Side-chain changes in a nanobody modelled against ArdR

The target was the antirestriction protein ArdR from Gammaproteobacteria, possibly a single domain of it.

Target sequence: MTNLCEALRATANKWRKINQDHRGGIVMIWQGTVYGWKDSLRDASHERPGVFAVDETGHIFIAAGGDDYNGAKGWVAADLDKQ

Starting nanobody, numbered sequentially along the chain: EVQLQASGGGLVQAGGSLRLSCAASGSLSGYLQFAWYRQSPGKERELVAKSLYGVTAYADSVKGRFTISNDAAKNTVDLQMNSLKPEDTAVYYCNAGKVRFSSTIRVTSSVWGQGTQVTVSS

Predicted starting complex, target first:
Amino acid sequence: MTNLCEALRATANKWRKINQDHRGGIVMIWQGTVYGWKDSLRDASHERPGVFAVDETGHIFIAAGGDDYNGAKGWVAADLDKQ
Amino acid sequence: EVQLQASGGGLVQAGGSLRLSCAASGSLSGYLQFAWYRQSPGKERELVAKSLYGVTAYADSVKGRFTISNDAAKNTVDLQMNSLKPEDTAVYYCNAGKVRFSSTIRVTSSVWGQGTQVTVSS
């Protein structure tokens, strides 16, 4: 079974392969699709709750708290494999 | 308290399709992880499909044939099953996991629906 972390990393890696001038930072994924990139893990309030972020080393975060109008309250490490 | 009810099962010939639906009796607010499991007689319940915030994963035996979808606005979690095989015969259960954020994301509790029987004849 492909786990959720593997799916997110694969999606981000595919994007990074095409966008090699966007090194470091985080690839932002909404409902399984990349929609953006940031140079660092910042500004969670600009993203809706439930956005995933994947850094260059494969660490996964989720935009947590808040609401769709105000954005998320922060980035939280996502331990999806311990579910 | 939220209660789940799976429906849409039935008898279908091999190669056919079914769409299972999981309806909630109340708000799924905070329930952001969804899963479908199945159980054949004498076997343990096995994970078929899982989603968290729309990111999905599938058992190898169903990958490419089954699709989980969830719609928070409709309070439903669906499982589209195509190219059904006799081996897919089982009782199918839906599960919704409540997600809490603190220092990390955690599934803090989950609820199970009653199952729906799927029978695939050769």

All structures and binding outcomes here are predictions from modelled interfaces, not measurements.

1. The first design put tyrosine in place of Thr104, in the binder's CDR3. The starting nanobody had no reliable pose, so the threonine had no assignable contacts. Predicted binding dropped. The variant was just as uncertainly placed, leaving no structural explanation.

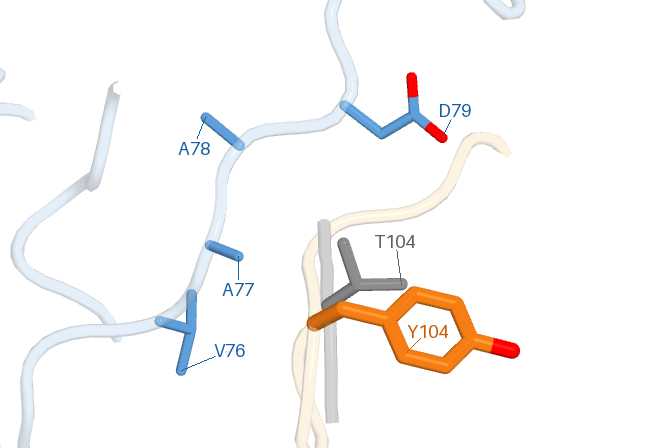
Tyrosine in place of Thr104 near target Val76, Ala77, Ala78 and Asp79, with old side chains gray, new ones orange and target residues blue. Each close-up shows one of several predicted models, with close polar atoms joined by dashes; the description keeps to bonds found in a majority of the models.

2. In CDR2, still without known contacts, came phenylalanine in place of Leu52, aspartate in place of Tyr53 and proline in place of Gly54. Computed affinity diminished against the parent. No dependable pose emerged, and no single change could be blamed.

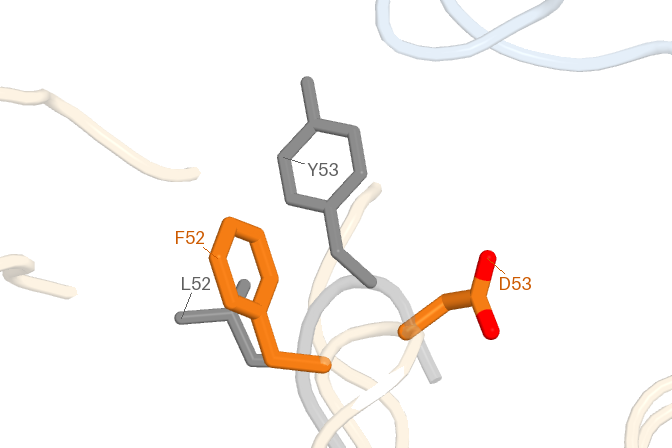
Phenylalanine in place of Leu52 and aspartate in place of Tyr53, with the old binder overlaid on the new pose and no target residue in range.

3. This design had histidine in place of Gly54 in CDR2, with valine in place of Ser102 and glutamine in place of Val107 in CDR3, all at positions with unknown contacts. The combination was a predicted setback. Docking remained uncertain, and the starting sequence stayed the parent.

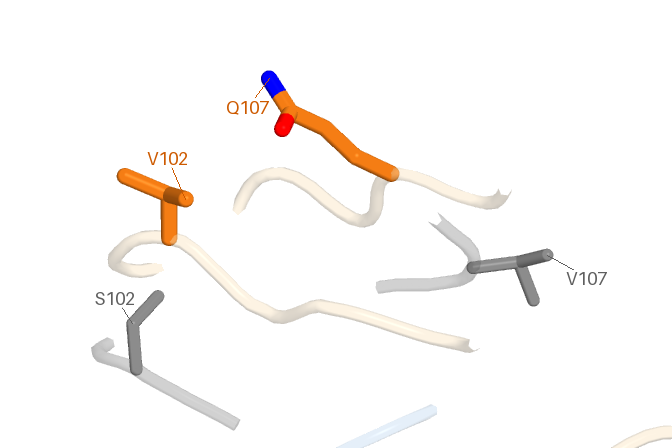
Valine in place of Ser102 and glutamine in place of Val107, with the old binder overlaid on the new pose and no target residue nearby.

4. Next came isoleucine in place of Phe101, another CDR3 residue with no established partner. Modelled binding moved upward, and the change was kept. The nanobody now had a credible pose, with Ile101 against the target's strand residues Ile62 and Ala64. A compact aliphatic group probably fitted that surface better than a ring.

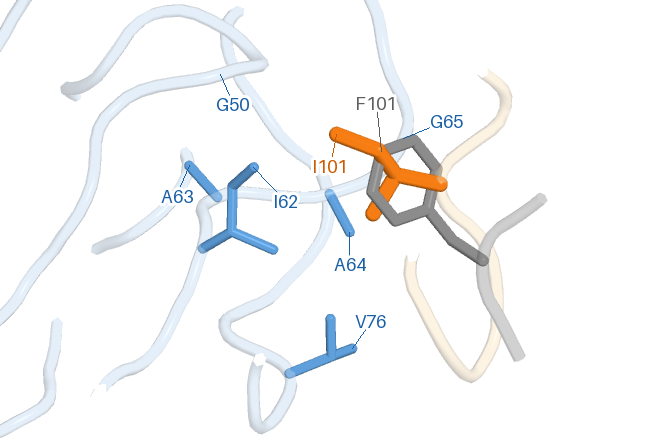
Isoleucine in place of Phe101, with target Gly50, Ile62, Ala63, Ala64, Gly65 and Val76.

5. Methionine went in place of Tyr53, which had rested on target Gly50 and Ile62. The variant was expected to bind about as well as the parent and was not kept. Met53 touched target Gly50 and Phe52, while binder Leu52 reached target Leu80. One set of nonpolar contacts had apparently been traded for an equivalent one.

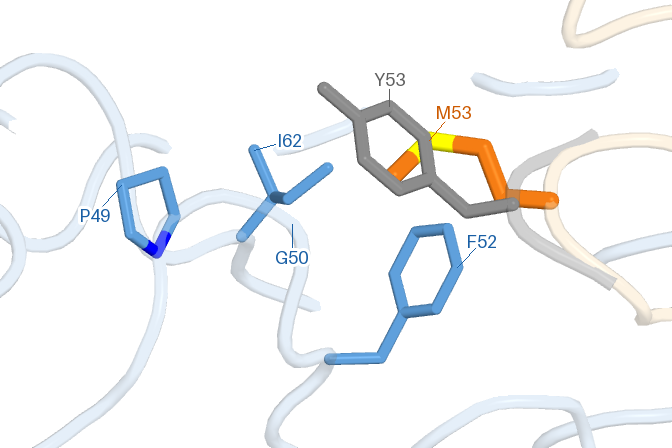
Methionine in place of Tyr53, with target Pro49, Gly50, Phe52 and Ile62.

6. Methionine in place of Tyr53 returned, with threonine in place of Ser102 and leucine in place of Ile105. Ser102 had grazed target Ala64 and Val76, while Ile105 had lain against Leu80 and made a backbone hydrogen bond to Gln83. Predicted binding rose sharply, and this became the parent. Met53 covered target Gly50, Phe52 and Ile62, Leu105 also met Phe52 and Ile62, and Thr102 hydrogen-bonded to Gly65, backbone to backbone. Since methionine alone had been neutral, the gain probably needed at least one CDR3 change.

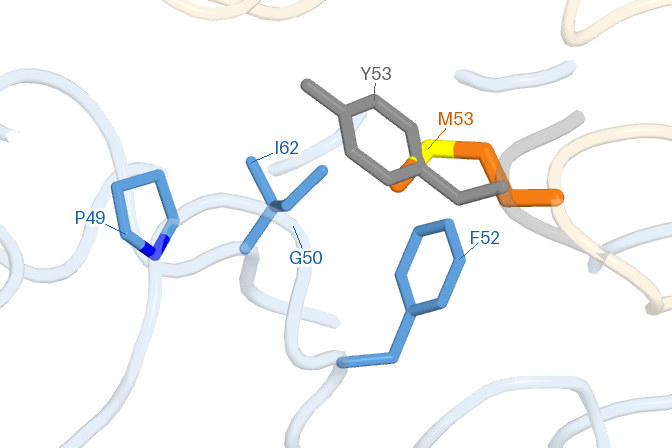
Methionine in place of Tyr53, beside target Pro49, Gly50, Phe52 and Ile62.

7. Leucine went in place of Ser103, which had only brushed target Val76. Computed affinity improved, and the leucine was carried forward, although it merely skimmed Ala64 and Val76. Binder Leu52 and Leu105 gained contact with target Leu80, while Leu105 left Phe52 and Thr102 lost its bond to Gly65. The benefit may have come indirectly, from reseating the loop.

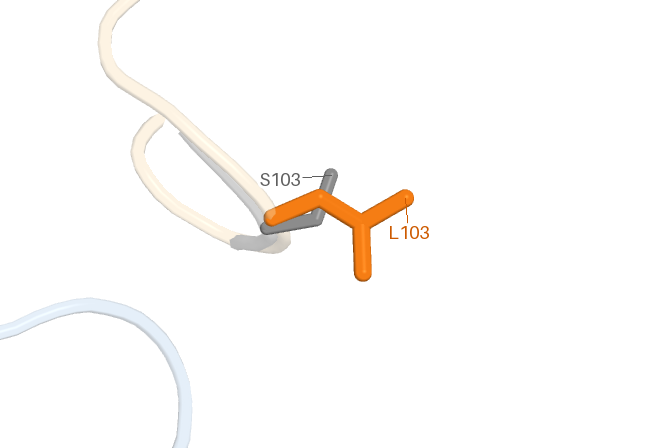
Leucine in place of Ser103, with no target residue close enough to show.

8. Isoleucine went back in place of Leu105, which had contacted target Ile62 and Leu80 and made a backbone hydrogen bond to Gln83. This was a large predicted setback. Ile105 kept those contacts and added Phe52, but binder Leu52 lost target Leu80, and Ile101 shifted onto Ile62 and Ala64, giving up Pro49 and its backbone bond to Gly65. Branching at the beta carbon may have displaced the loop, suggesting that leucine had contributed to the gain in design 6.

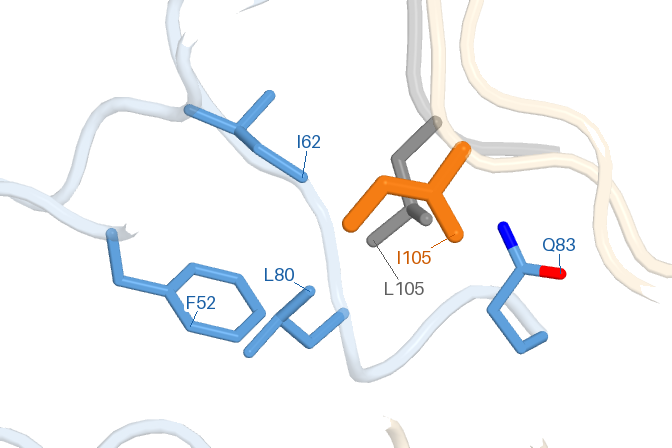
Isoleucine in place of Leu105, with target Phe52, Ile62, Leu80 and Gln83.

9. Alanine went in place of Val55, a CDR2 residue nestled against the target's helical Leu8 and strand Phe52. Modelled binding went steeply downward. The complex no longer had a reliable pose, suggesting that valine's methyl groups had anchored it between helix and strand.

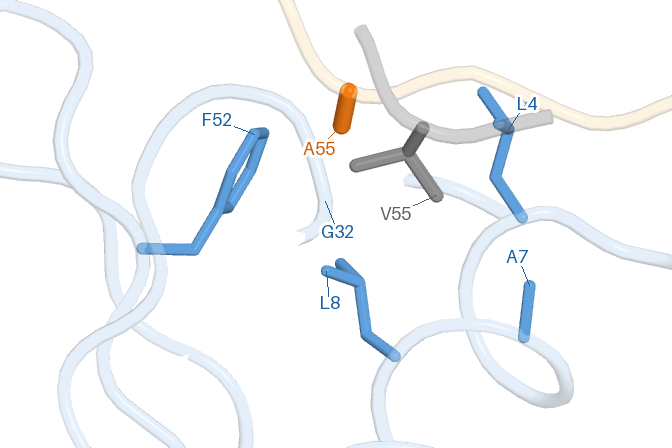
Alanine in place of Val55, with target Leu4, Ala7, Leu8, Gly32 and Phe52.

10. Tyrosine went in place of Arg106, a CDR3 residue in glancing contact with target Gln83. The variant was expected to bind less tightly than the parent. Tyr106 found no lasting partner. Thr102 regained target Gly65 and Leu105 regained Phe52, but Met53 lost Phe52 and Ile62, which perhaps cost more.

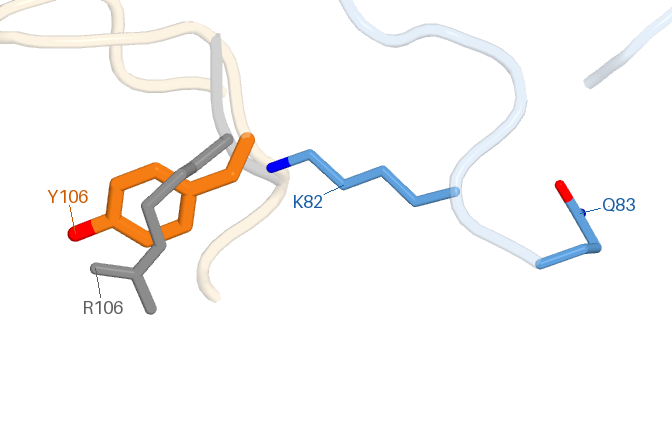
Tyrosine in place of Arg106, with target Lys82 and Gln83.

11. Serine went in place of Arg100, in CDR3, which had made no stable contact with the target. Predicted binding rose, and this became the parent. Serine made none either, but Val55 gained target Leu80, Ile101 gained Ile62 and Leu105 gained Phe52. Removing a long, charged side chain may have let the hydrophobic residues settle closer.

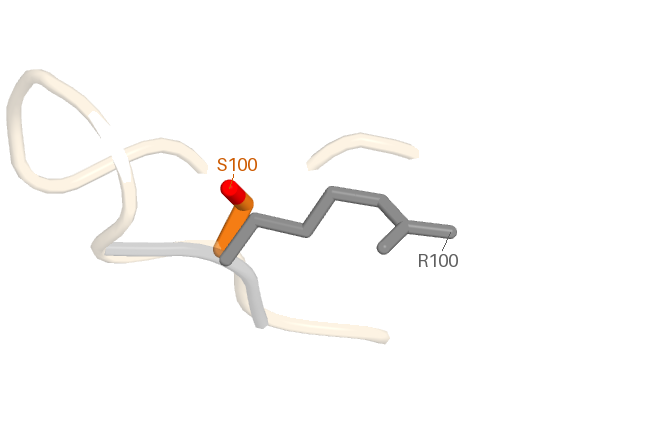
Serine in place of Arg100, with no target residue in range.

12. Valine went in place of Leu103, which lay lightly against target Ala64 and Val76. Computed affinity was essentially retained, and the parent stayed. Valine skimmed the same residues, so exact shape seemed to matter little at this edge.

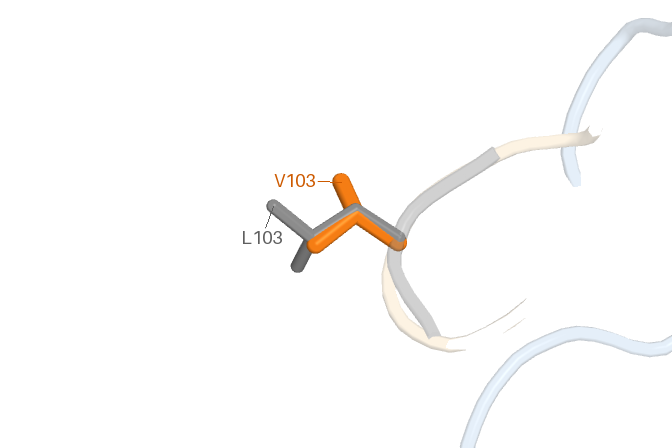
Valine in place of Leu103, with no target residue near enough to draw.

13. Threonine went in place of Val55, by now surrounded by target Leu4, Leu8, Phe52 and Leu80. It was a major predicted setback. Thr55 held only Leu8, while binder Leu52 lost target Leu80, Met53 lost Phe52 and Ile101 lost Ile62. Threonine nearly matches valine in shape, so its hydroxyl was probably unwelcome in this nonpolar pocket.

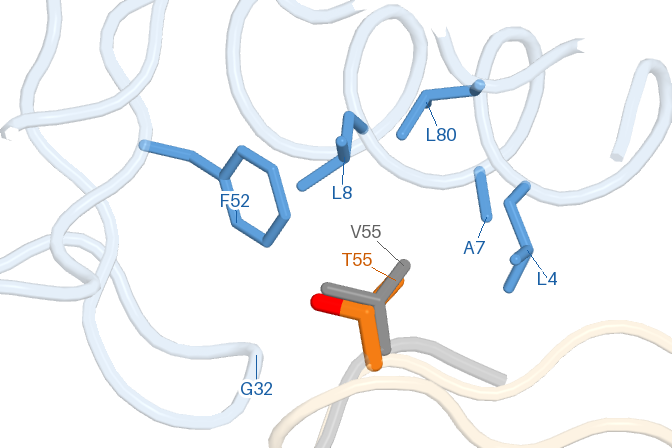
Threonine in place of Val55, with target Leu4, Ala7, Leu8, Gly32, Phe52 and Leu80.

14. Threonine went in place of Gly54, which had just reached the target's loop residues Gln31 and Gly32. Modelled binding headed sharply downward. Thr54 leaned on Gln31 and hydrogen-bonded to its backbone, but Val55 lost target Leu80, and framework Asp60 lost its hydrogen bond to the backbone of target Met1. A beta-branched residue may have strained this turn and unseated its neighbour.

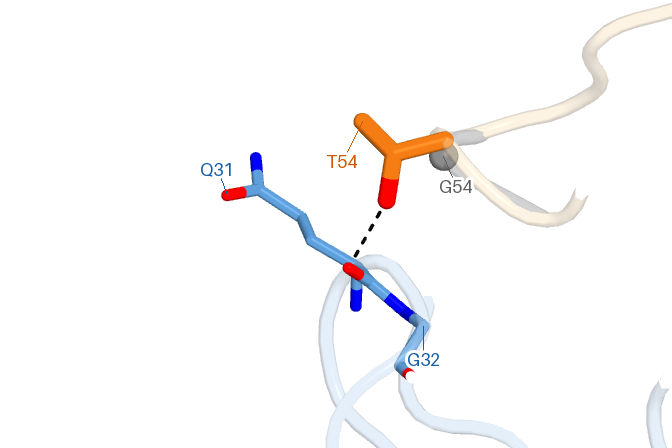
Threonine in place of Gly54, with target Gln31 and Gly32.

15. Phenylalanine went in place of the binder's Leu52, which had sat against target Leu4 and Leu80. The variant was expected to bind far less tightly than the parent. The ring kept both and reached the target's Phe52, while binder Lys50 bonded to the Gln83 backbone and Ala57 met Thr2. However, framework Leu47 lost target Met1, Val55 lost Leu80 and Ile101 lost Ile62. The extra bulk probably wedged the surfaces apart.

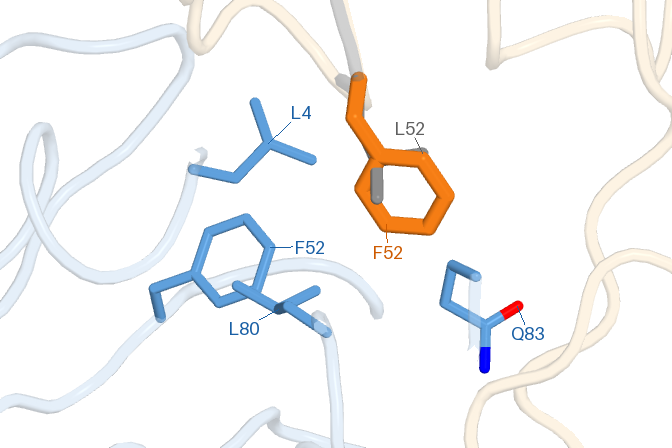
Phenylalanine in place of binder Leu52, with target Leu4, Phe52, Leu80 and Gln83.

16. Asparagine went in place of Gly54, with its faint contacts to target Gln31 and Gly32. Predicted binding held steady, and the parent stayed. Asn54 touched and hydrogen-bonded to Gln31, and Asp60 lay against target Met1. Asparagine tolerates glycine-like backbone angles better than threonine does, which may explain the difference, though the new bond brought no clear gain.

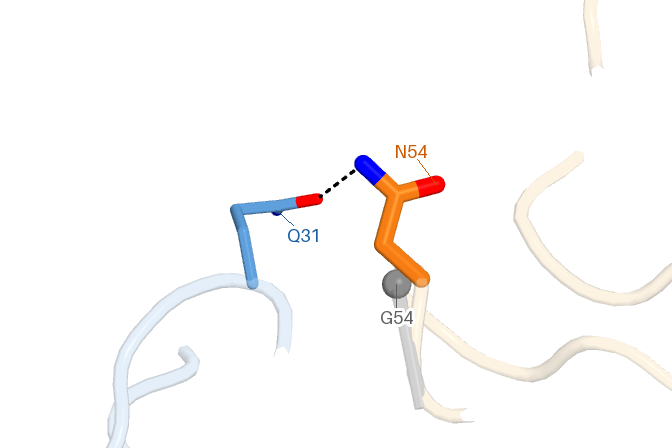
Asparagine in place of Gly54, with target Gln31.

Design 11 was the best overall, with a confidently modelled interface and much stronger predicted binding than the start. It carried Met53, Ser100, Ile101, Thr102, Leu103 and Leu105.

Final sequence: EVQLQASGGGLVQAGGSLRLSCAASGSLSGYLQFAWYRQSPGKERELVAKSLMGVTAYADSVKGRFTISNDAAKNTVDLQMNSLKPEDTAVYYCNAGKVSITLTLRVTSSVWGQGTQVTVSS

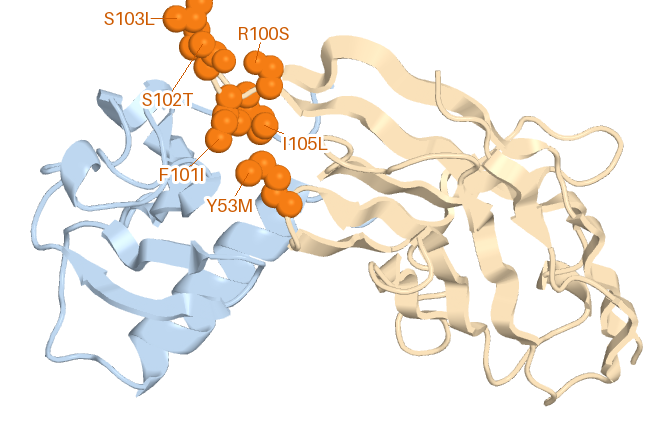
The final complex, with the target pale blue, the binder pale orange and side chains that differ from the start as orange spheres.

The predictions favored aliphatic side chains closely fitted to the target's hydrophobic surface. In CDR2, that meant valine at 55 against target Leu4, Leu8, Phe52 and Leu80, leucine at 52 against Leu4 and Leu80, and methionine at 53 over Gly50, Phe52 and Ile62, though tyrosine had served equally in an earlier parent. In CDR3, it meant isoleucine at 101 on target Pro49 and Ile62, with a backbone bond to Gly65, and leucine at 105 on Phe52, Ile62, Ala78 and Leu80. Binder Leu47, Lys50, Ala57 and Asp60 completed the interface along the target's N-terminus.

Around that core, the models preferred serine to arginine at 100, and accepted leucine or valine at 103 and glycine or asparagine at 54. They disfavored a smaller or polar residue at 55, phenylalanine at 52 or 101, tyrosine at 106, and beta branching at 54 or 105. An added contact did not pay when it came at the expense of the surrounding hydrophobic packing.